The target is an integron gene cassette protein from an uncultured Stenotrophomonas species.

Target sequence: MELTTEQLQTLRHMLGIDKPDERAPEPYRDHYCASRGDADLDELARIGAVRLYRQCEHYDWYCTTEAGRAAAIASHRKIRLPKPKRIYSMYLHIADVHCGLTFREFLTSPDYADARSAA

Starting minibinder sequence: GTFIIKLKKESTLKKVQKKFNSKLYKVSKDKEGNYLIKIKDEFLLANIEKYLYALYLPFHIDFSV

Here is the predicted structure of the unmutated complex.
Amino acid sequence: MELTTEQLQTLRHMLGIDKPDERAPEPYRDHYCASRGDADLDELARIGAVRLYRQCEHYDWYCTTEAGRAAAIASHRKIRLPKPKRIYSMYLHIADVHCGLTFREFLTSPDYADARSAA
Amino acid sequence: GTFIIKLKKESTLKKVQKKFNSKLYKVSKDKEGNYLIKIKDEFLLANIEKYLYALYLPFHIDFSV
């Protein structure tokens, strides 16, 4: 199966291994919640990299196939960004979901200790 | 339908309970020691999923029920 750079990035995102790291990747999830009719996920499903496993009332829920998962893991970049860049990138990612979160709050609150460690 | 989120760690469950109204879901524990969150509302499921994903906290969603 041939996957574009963007398709591999999507698969890594589904598995939670989208950041480059010197360590071996350890997928921590295998789900993606999408609006109905997502063309990128439709194409990934057509080529056998993901599977639509539940069509719910409002969302389509996908997981990776064995082939898609293996391709995503093999594509993992073994380069680690400097820690300040990883921490700030994590803050921006979380702030998109937690409206009003400041960077100071992200850096100091115990609620985000796991996220800071995962950066 | 009904959805189940399976969590390995109690600390992850505590974060969900702090962030989301506990009247909207039910909590139980399976024989293997996993924490189960039973949810009927798909929007709540999606919001909890986004929250756990954003914080890099492991979980599994069981659609079999």

All structures and binding outcomes described here are computed predictions, not measurements.

## Mutant 1: E42M

E42M, in the binder's second helix, is computed to be unfavorable. It exchanges a negative charge for a flexible, nonpolar side chain. Neither the starting binder nor this mutant is placed reliably on the target, so contacts cannot explain the loss. The starting binder remains the parent sequence, the best so far and the basis for the next mutant.

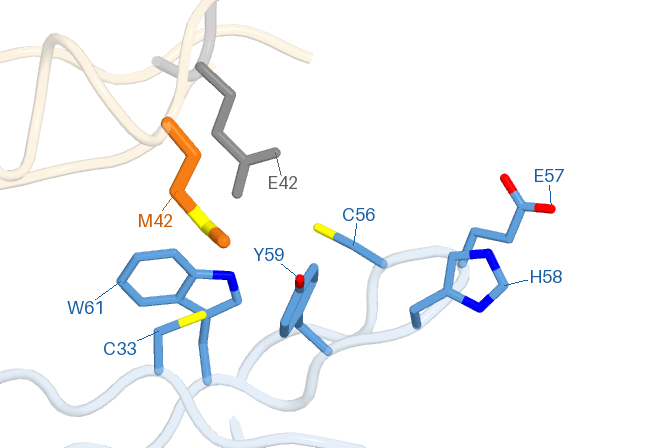
E42M is shown near target residues C56, H58, Y59 and W61, with the old side chain gray, the new one orange and the target's residues blue. Only one of the repeated predictions is pictured each time, with dashes for its possible hydrogen bonds; a bond that most other predictions lack is treated as absent in the text.

## Mutant 2: F43E/Y53K

With F43E/Y53K, predicted affinity is lower. Both replacements turn aromatic residues of helix 2 into charged ones. Losing nonpolar surface may matter, but the binding mode is uncertain and the two effects cannot be separated.

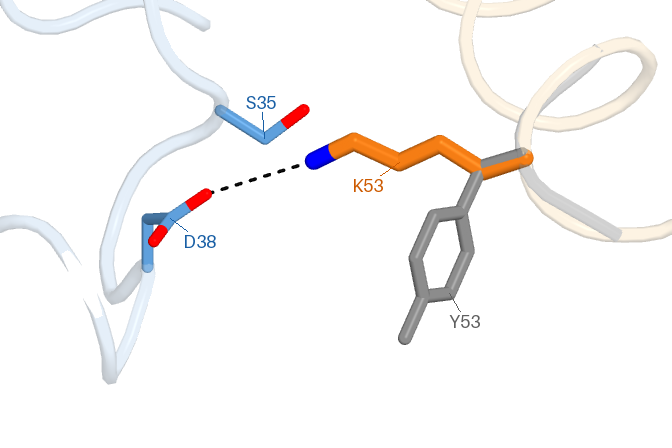
Y53K appears near target S35 and D38, with the old binder laid onto the new pose.

## Mutant 3: F43Y

F43Y leaves predicted affinity about the same. It keeps the ring in helix 2 and adds a hydroxyl, which does not settle where the binder sits. The parent sequence stays.

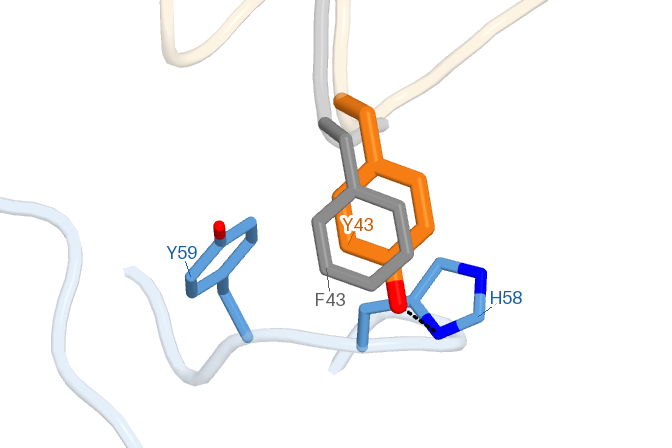
F43Y is drawn with target H58 and Y59.

## Mutant 4: Y53F/F63N

Y53F/F63N comes out behind in the prediction. Helix 2 loses a hydroxyl, while strand 4 trades an aromatic ring for a small polar amide. With no dependable model of the complex, either could be responsible.

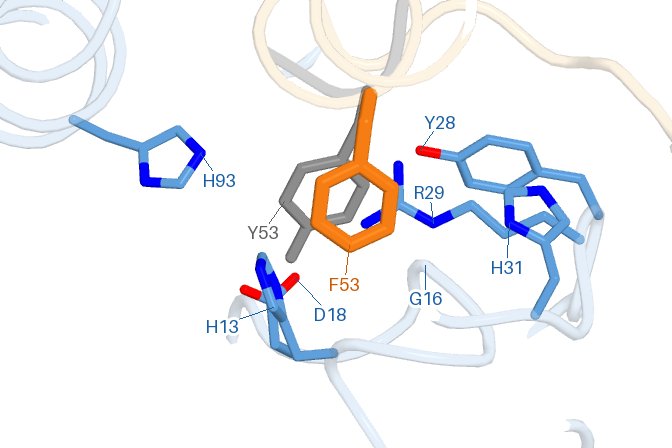
Y53F is shown among target residues including H13, R29 and H31.

## Mutant 5: K19Y/F63D

K19Y/F63D, in helix 1 and strand 4, is predicted to diminish binding. The helix swaps a positive charge for a ring, and the strand swaps a ring for a negative charge. Aspartate generally suits strands poorly, but no reliable contacts are available to identify the cause.

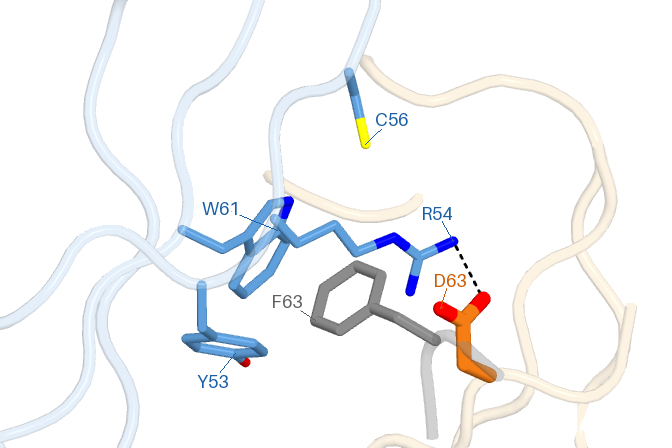
F63D appears beside target Y53, R54, C56 and W61.

## Mutant 6: F43K

F43K comes out roughly level with the parent sequence in the prediction and is not kept. Placement is still uncertain, but tolerance of a charged, flexible lysine suggests that this helix 2 ring contributes little.

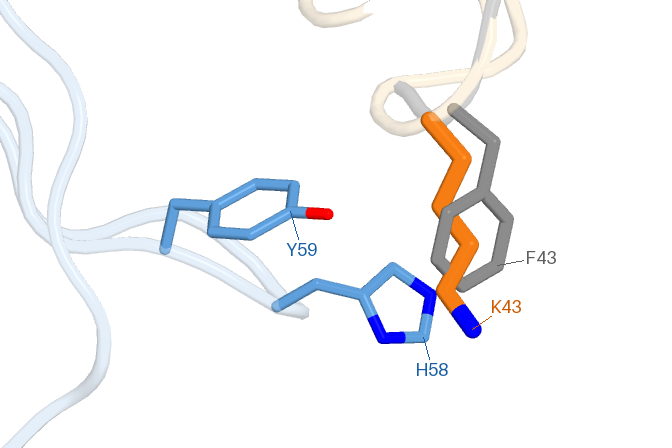
F43K is shown with target H58 and Y59.

## Mutant 7: E42F/F63W

Predicted affinity is lower for E42F/F63W. Helix 2 gains a ring in place of a charge, and the ring on strand 4 grows. The extra aromatic bulk yields no clear binding mode, and neither replacement can be singled out.

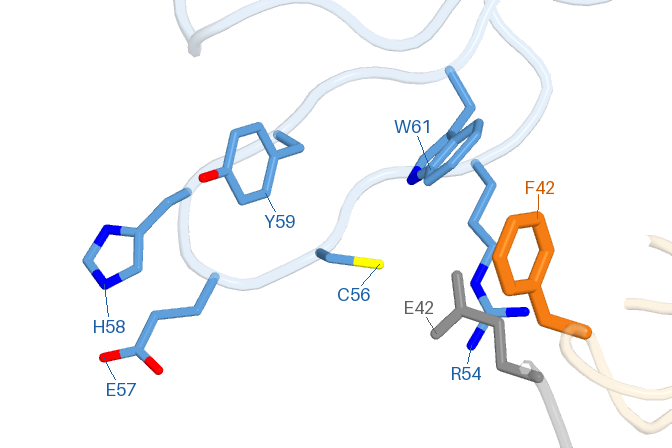
E42F is drawn among target residues including C56, H58, Y59 and W61.

## Mutant 8: E42L

E42L is computed to be unfavorable, again without a trustworthy placement. Leucine and methionine both suit helices, yet both fall behind here, suggesting that the glutamate's polar end matters.

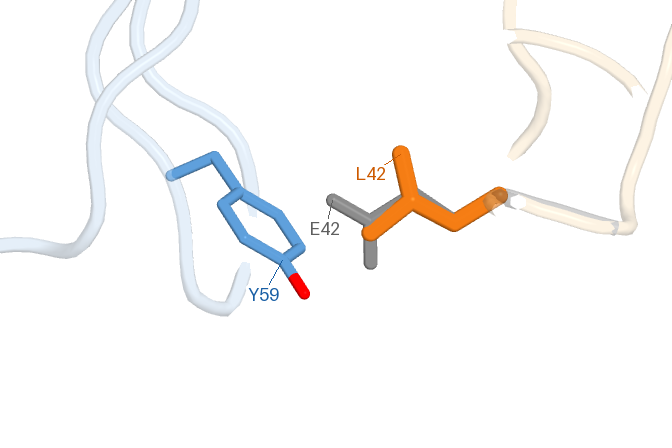
E42L appears near target Y59, with the old binder superimposed on the new pose.

## Mutant 9: Y53F

Y53F alone makes little difference to predicted binding and is not adopted. The pose remains unresolved, but the helix 2 hydroxyl seems dispensable in this background. That points to F63N as the likelier liability in mutant 4.

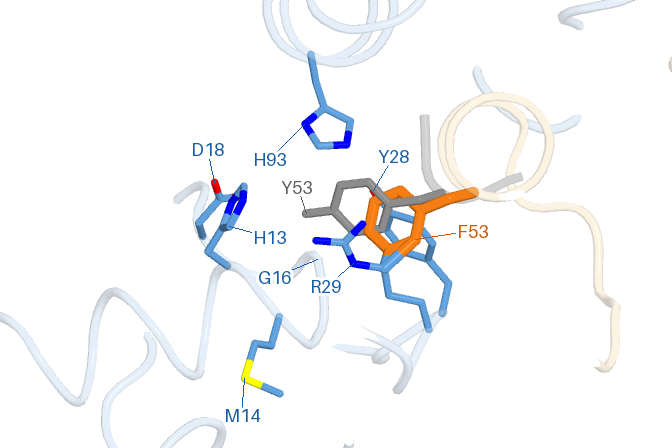
Y53F is shown with target residues including H13, M14, Y28 and R29.

## Mutant 10: P58H

P58H, in the loop after helix 2, is predicted to diminish binding. Proline restricts the backbone, so histidine may loosen the loop, though the complex is too uncertain to confirm this.

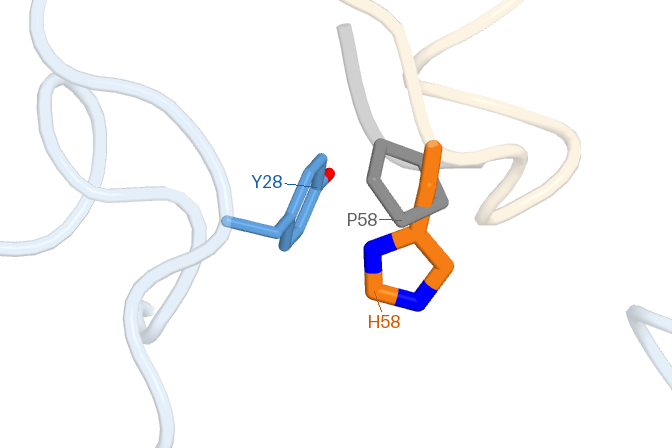
P58H is drawn beside target Y28.

## Mutant 11: K15T/F63N

K15T/F63N comes out behind in the prediction. Helix 1 loses a positive charge and strand 4 loses a ring. No dependable contacts explain the result, although F63N has now appeared in two unfavorable pairs.

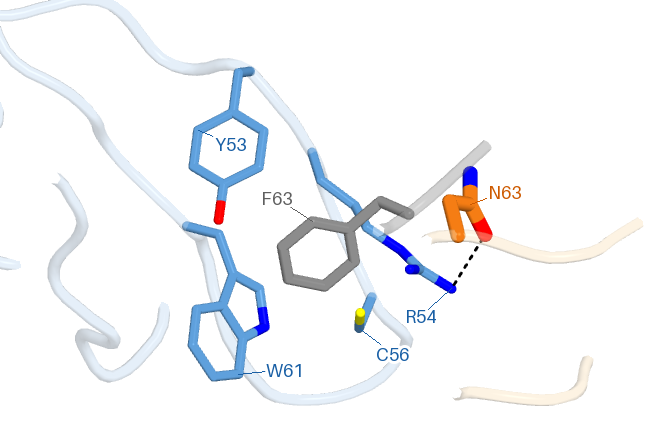
F63N appears with target Y53, R54, C56 and W61.

## Mutant 12: F63Y

For F63Y, predicted affinity is lower. The binder still lacks a settled position, but a penalty for merely adding a hydroxyl suggests that this strand 4 site prefers a wholly nonpolar ring.

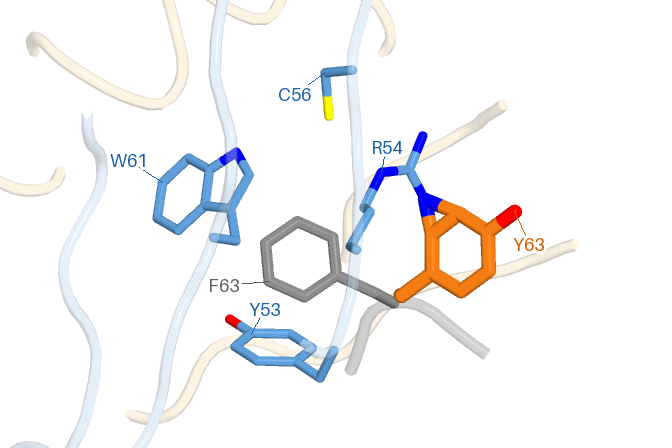
F63Y is shown near target Y53, R54, C56 and W61.

## Mutant 13: F43K/E49M

F43K/E49M, both in helix 2, is predicted to boost binding greatly and becomes the parent sequence. The previously unplaced binder now adopts a well-defined pose. Its K43 rests against target H58, while its M49 nestles against target H31, Y32, C33 and W61.

Because F43K alone was neutral, the gain appears to depend on E49M, by itself or together with the lysine. Methionine can plausibly mold to this largely aromatic patch, where burying a charged glutamate would be costly.

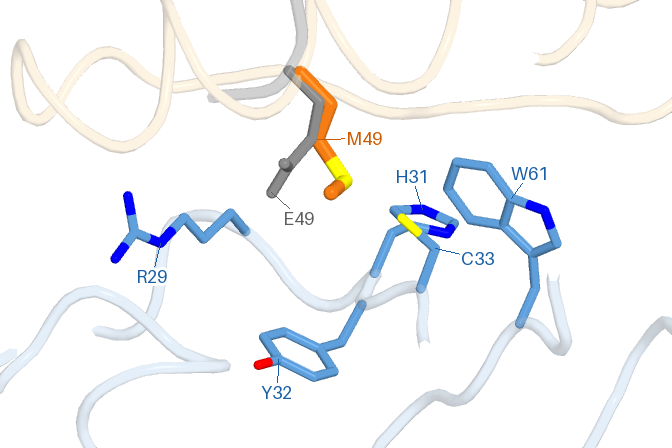
E49M is drawn with target R29, H31, Y32, C33 and W61.

## Mutant 14: Y56R

Y56R, in the loop after helix 2, comes out ahead in the prediction and joins the parent sequence. The tyrosine lay against target K19 and M90. Arginine gives up M90 but still touches K19, and it adds a salt bridge to target D18 and a hydrogen bond to the backbone of target G16. These polar gains apparently outweigh the nearby positive charges of target K19 and R29.

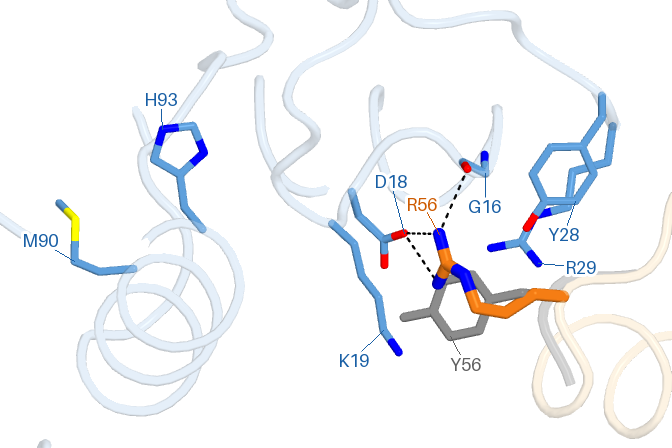
Y56R appears among target residues including G16, D18, K19, R29 and M90.

## Mutant 15: R56E/F59Y

With R56E/F59Y, both in that loop, predicted affinity is far lower, and the parent sequence stands. Binder E56 forms a salt bridge with target K19 but loses arginine's links to G16 and D18. Binder Y59 retains the ring's contacts with target R29 and H31 and adds a hydrogen bond to the H31 backbone. Elsewhere, binder M49 loses touch with target H31.

Reversing the charge near target D18 is a plausible cause, but the replacements are not tested separately. New polar contacts need not repay those they displace.

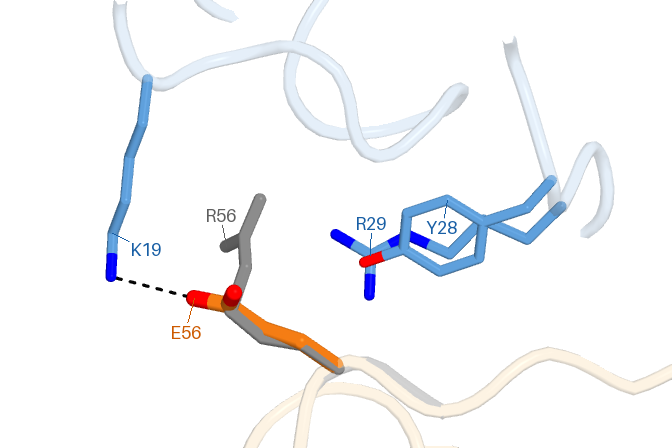
R56E is shown near target K19, Y28 and R29, with the old binder overlaid on the new pose.

## Mutant 16: F63V

F63V is computed to be strongly unfavorable. In the parent sequence, this strand 4 phenylalanine lies against target Y53, R54, C56 and W61; with valine, the binder no longer docks reliably. Valine suits strands but is probably too short to span that surface.

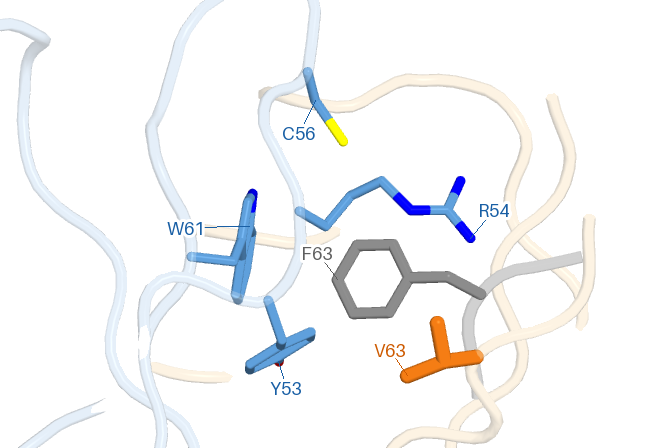
F63V is laid onto the earlier design's pose beside target Y53, R54, C56 and W61.

## Mutant 17: E42H

E42H comes out far behind in the prediction, and the pose becomes uncertain. The binder's glutamate had fitted against target C56, H58 and Y59, hydrogen bonding to target W61 and to the backbone of target E57, H58 and Y59.

A carboxylate can accept hydrogen bonds from several directions at once. Histidine probably cannot reproduce that arrangement, and nonpolar side chains cannot form it, which would also fit the earlier methionine, leucine and phenylalanine mutants.

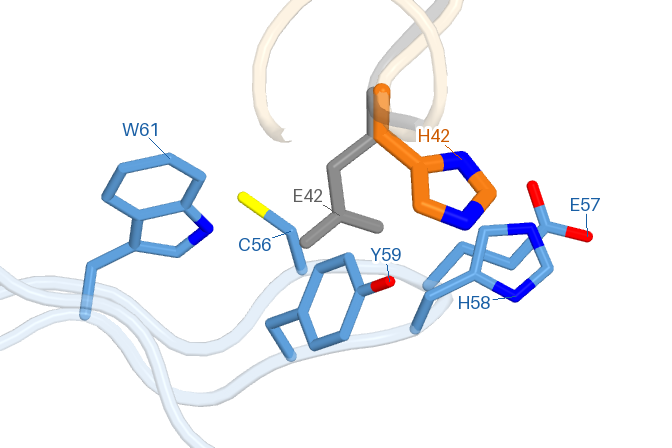
E42H is superimposed on the earlier design's pose with target C56, E57, H58, Y59 and W61.

## Mutant 18: R56L

R56L is predicted to diminish binding sharply, leaving no well-defined complex. Leucine cannot supply the loop's polar links to target G16 and D18. Yet tyrosine supported a pose without them, so their loss is only a partial explanation. Perhaps leucine also lacks the reach that tyrosine and arginine share.

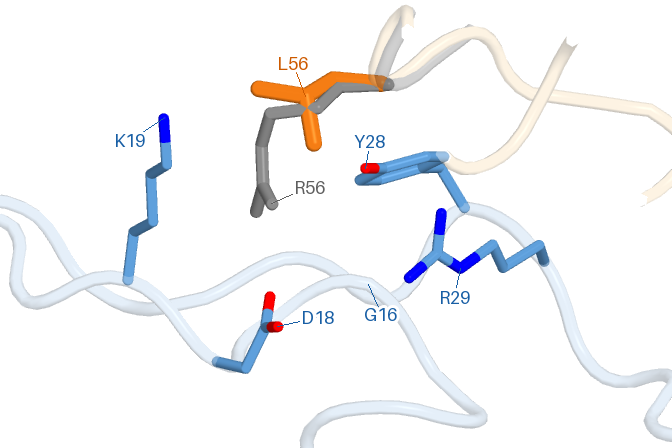
R56L is overlaid on the earlier design's pose near target G16, D18, K19, Y28 and R29.

## Mutant 19: F63L

Predicted affinity is much lower with F63L, and the binder's placement is again unreliable. Leucine keeps the site hydrophobic but lacks the flat ring that met target Y53, R54, C56 and W61. Together with the valine and tyrosine results, this suggests that both shape and nonpolar character matter.

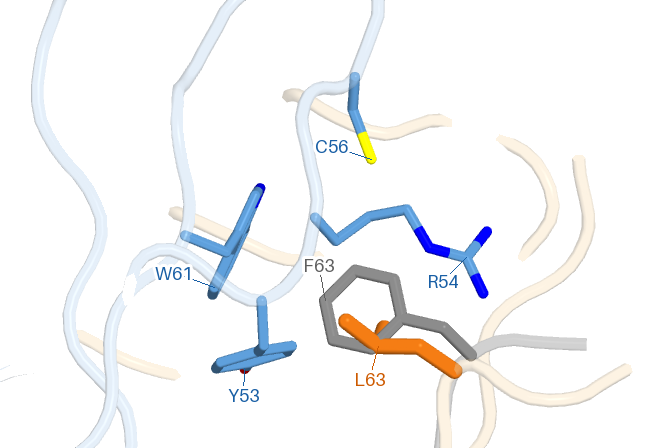
F63L is placed on the earlier design's pose alongside target Y53, R54, C56 and W61.

## What this target wants from a binder

The best design overall is mutant 14, which carries F43K/E49M/Y56R. Its predicted affinity is far higher than that of the starting binder, and its interface is modelled with confidence.

Final sequence: GTFIIKLKKESTLKKVQKKFNSKLYKVSKDKEGNYLIKIKDEKLLANIMKYLYALRLPFHIDFSV

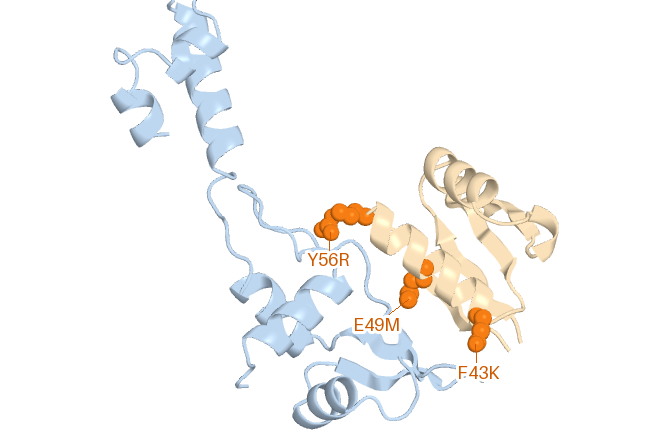
The final complex shows the target in pale blue and the binder in pale orange, with side chains that differ from the start as orange spheres.

The predictions favor a nonpolar center around target W61, covered by binder L45, A46, M49, I61 and F63. Methionine is preferred over glutamate at binder position 49, and phenylalanine at 63, where every mutant with another residue falls behind.

Polar anchors flank this center: binder E42 engages the backbone of the target's E57 to Y59 loop, and binder R56 reaches target G16 and D18. Binder Y53, F59, H60 and I61 add contacts with target H31, while binder P58 meets target Y28. Binder position 43 seems more permissive, with phenylalanine, tyrosine and lysine faring alike in the starting background.

The predictions argue against replacing the binder's carboxylate at 42, putting leucine or probably an acid at 56, exchanging proline for histidine at 58, and removing or hydroxylating the ring at 63.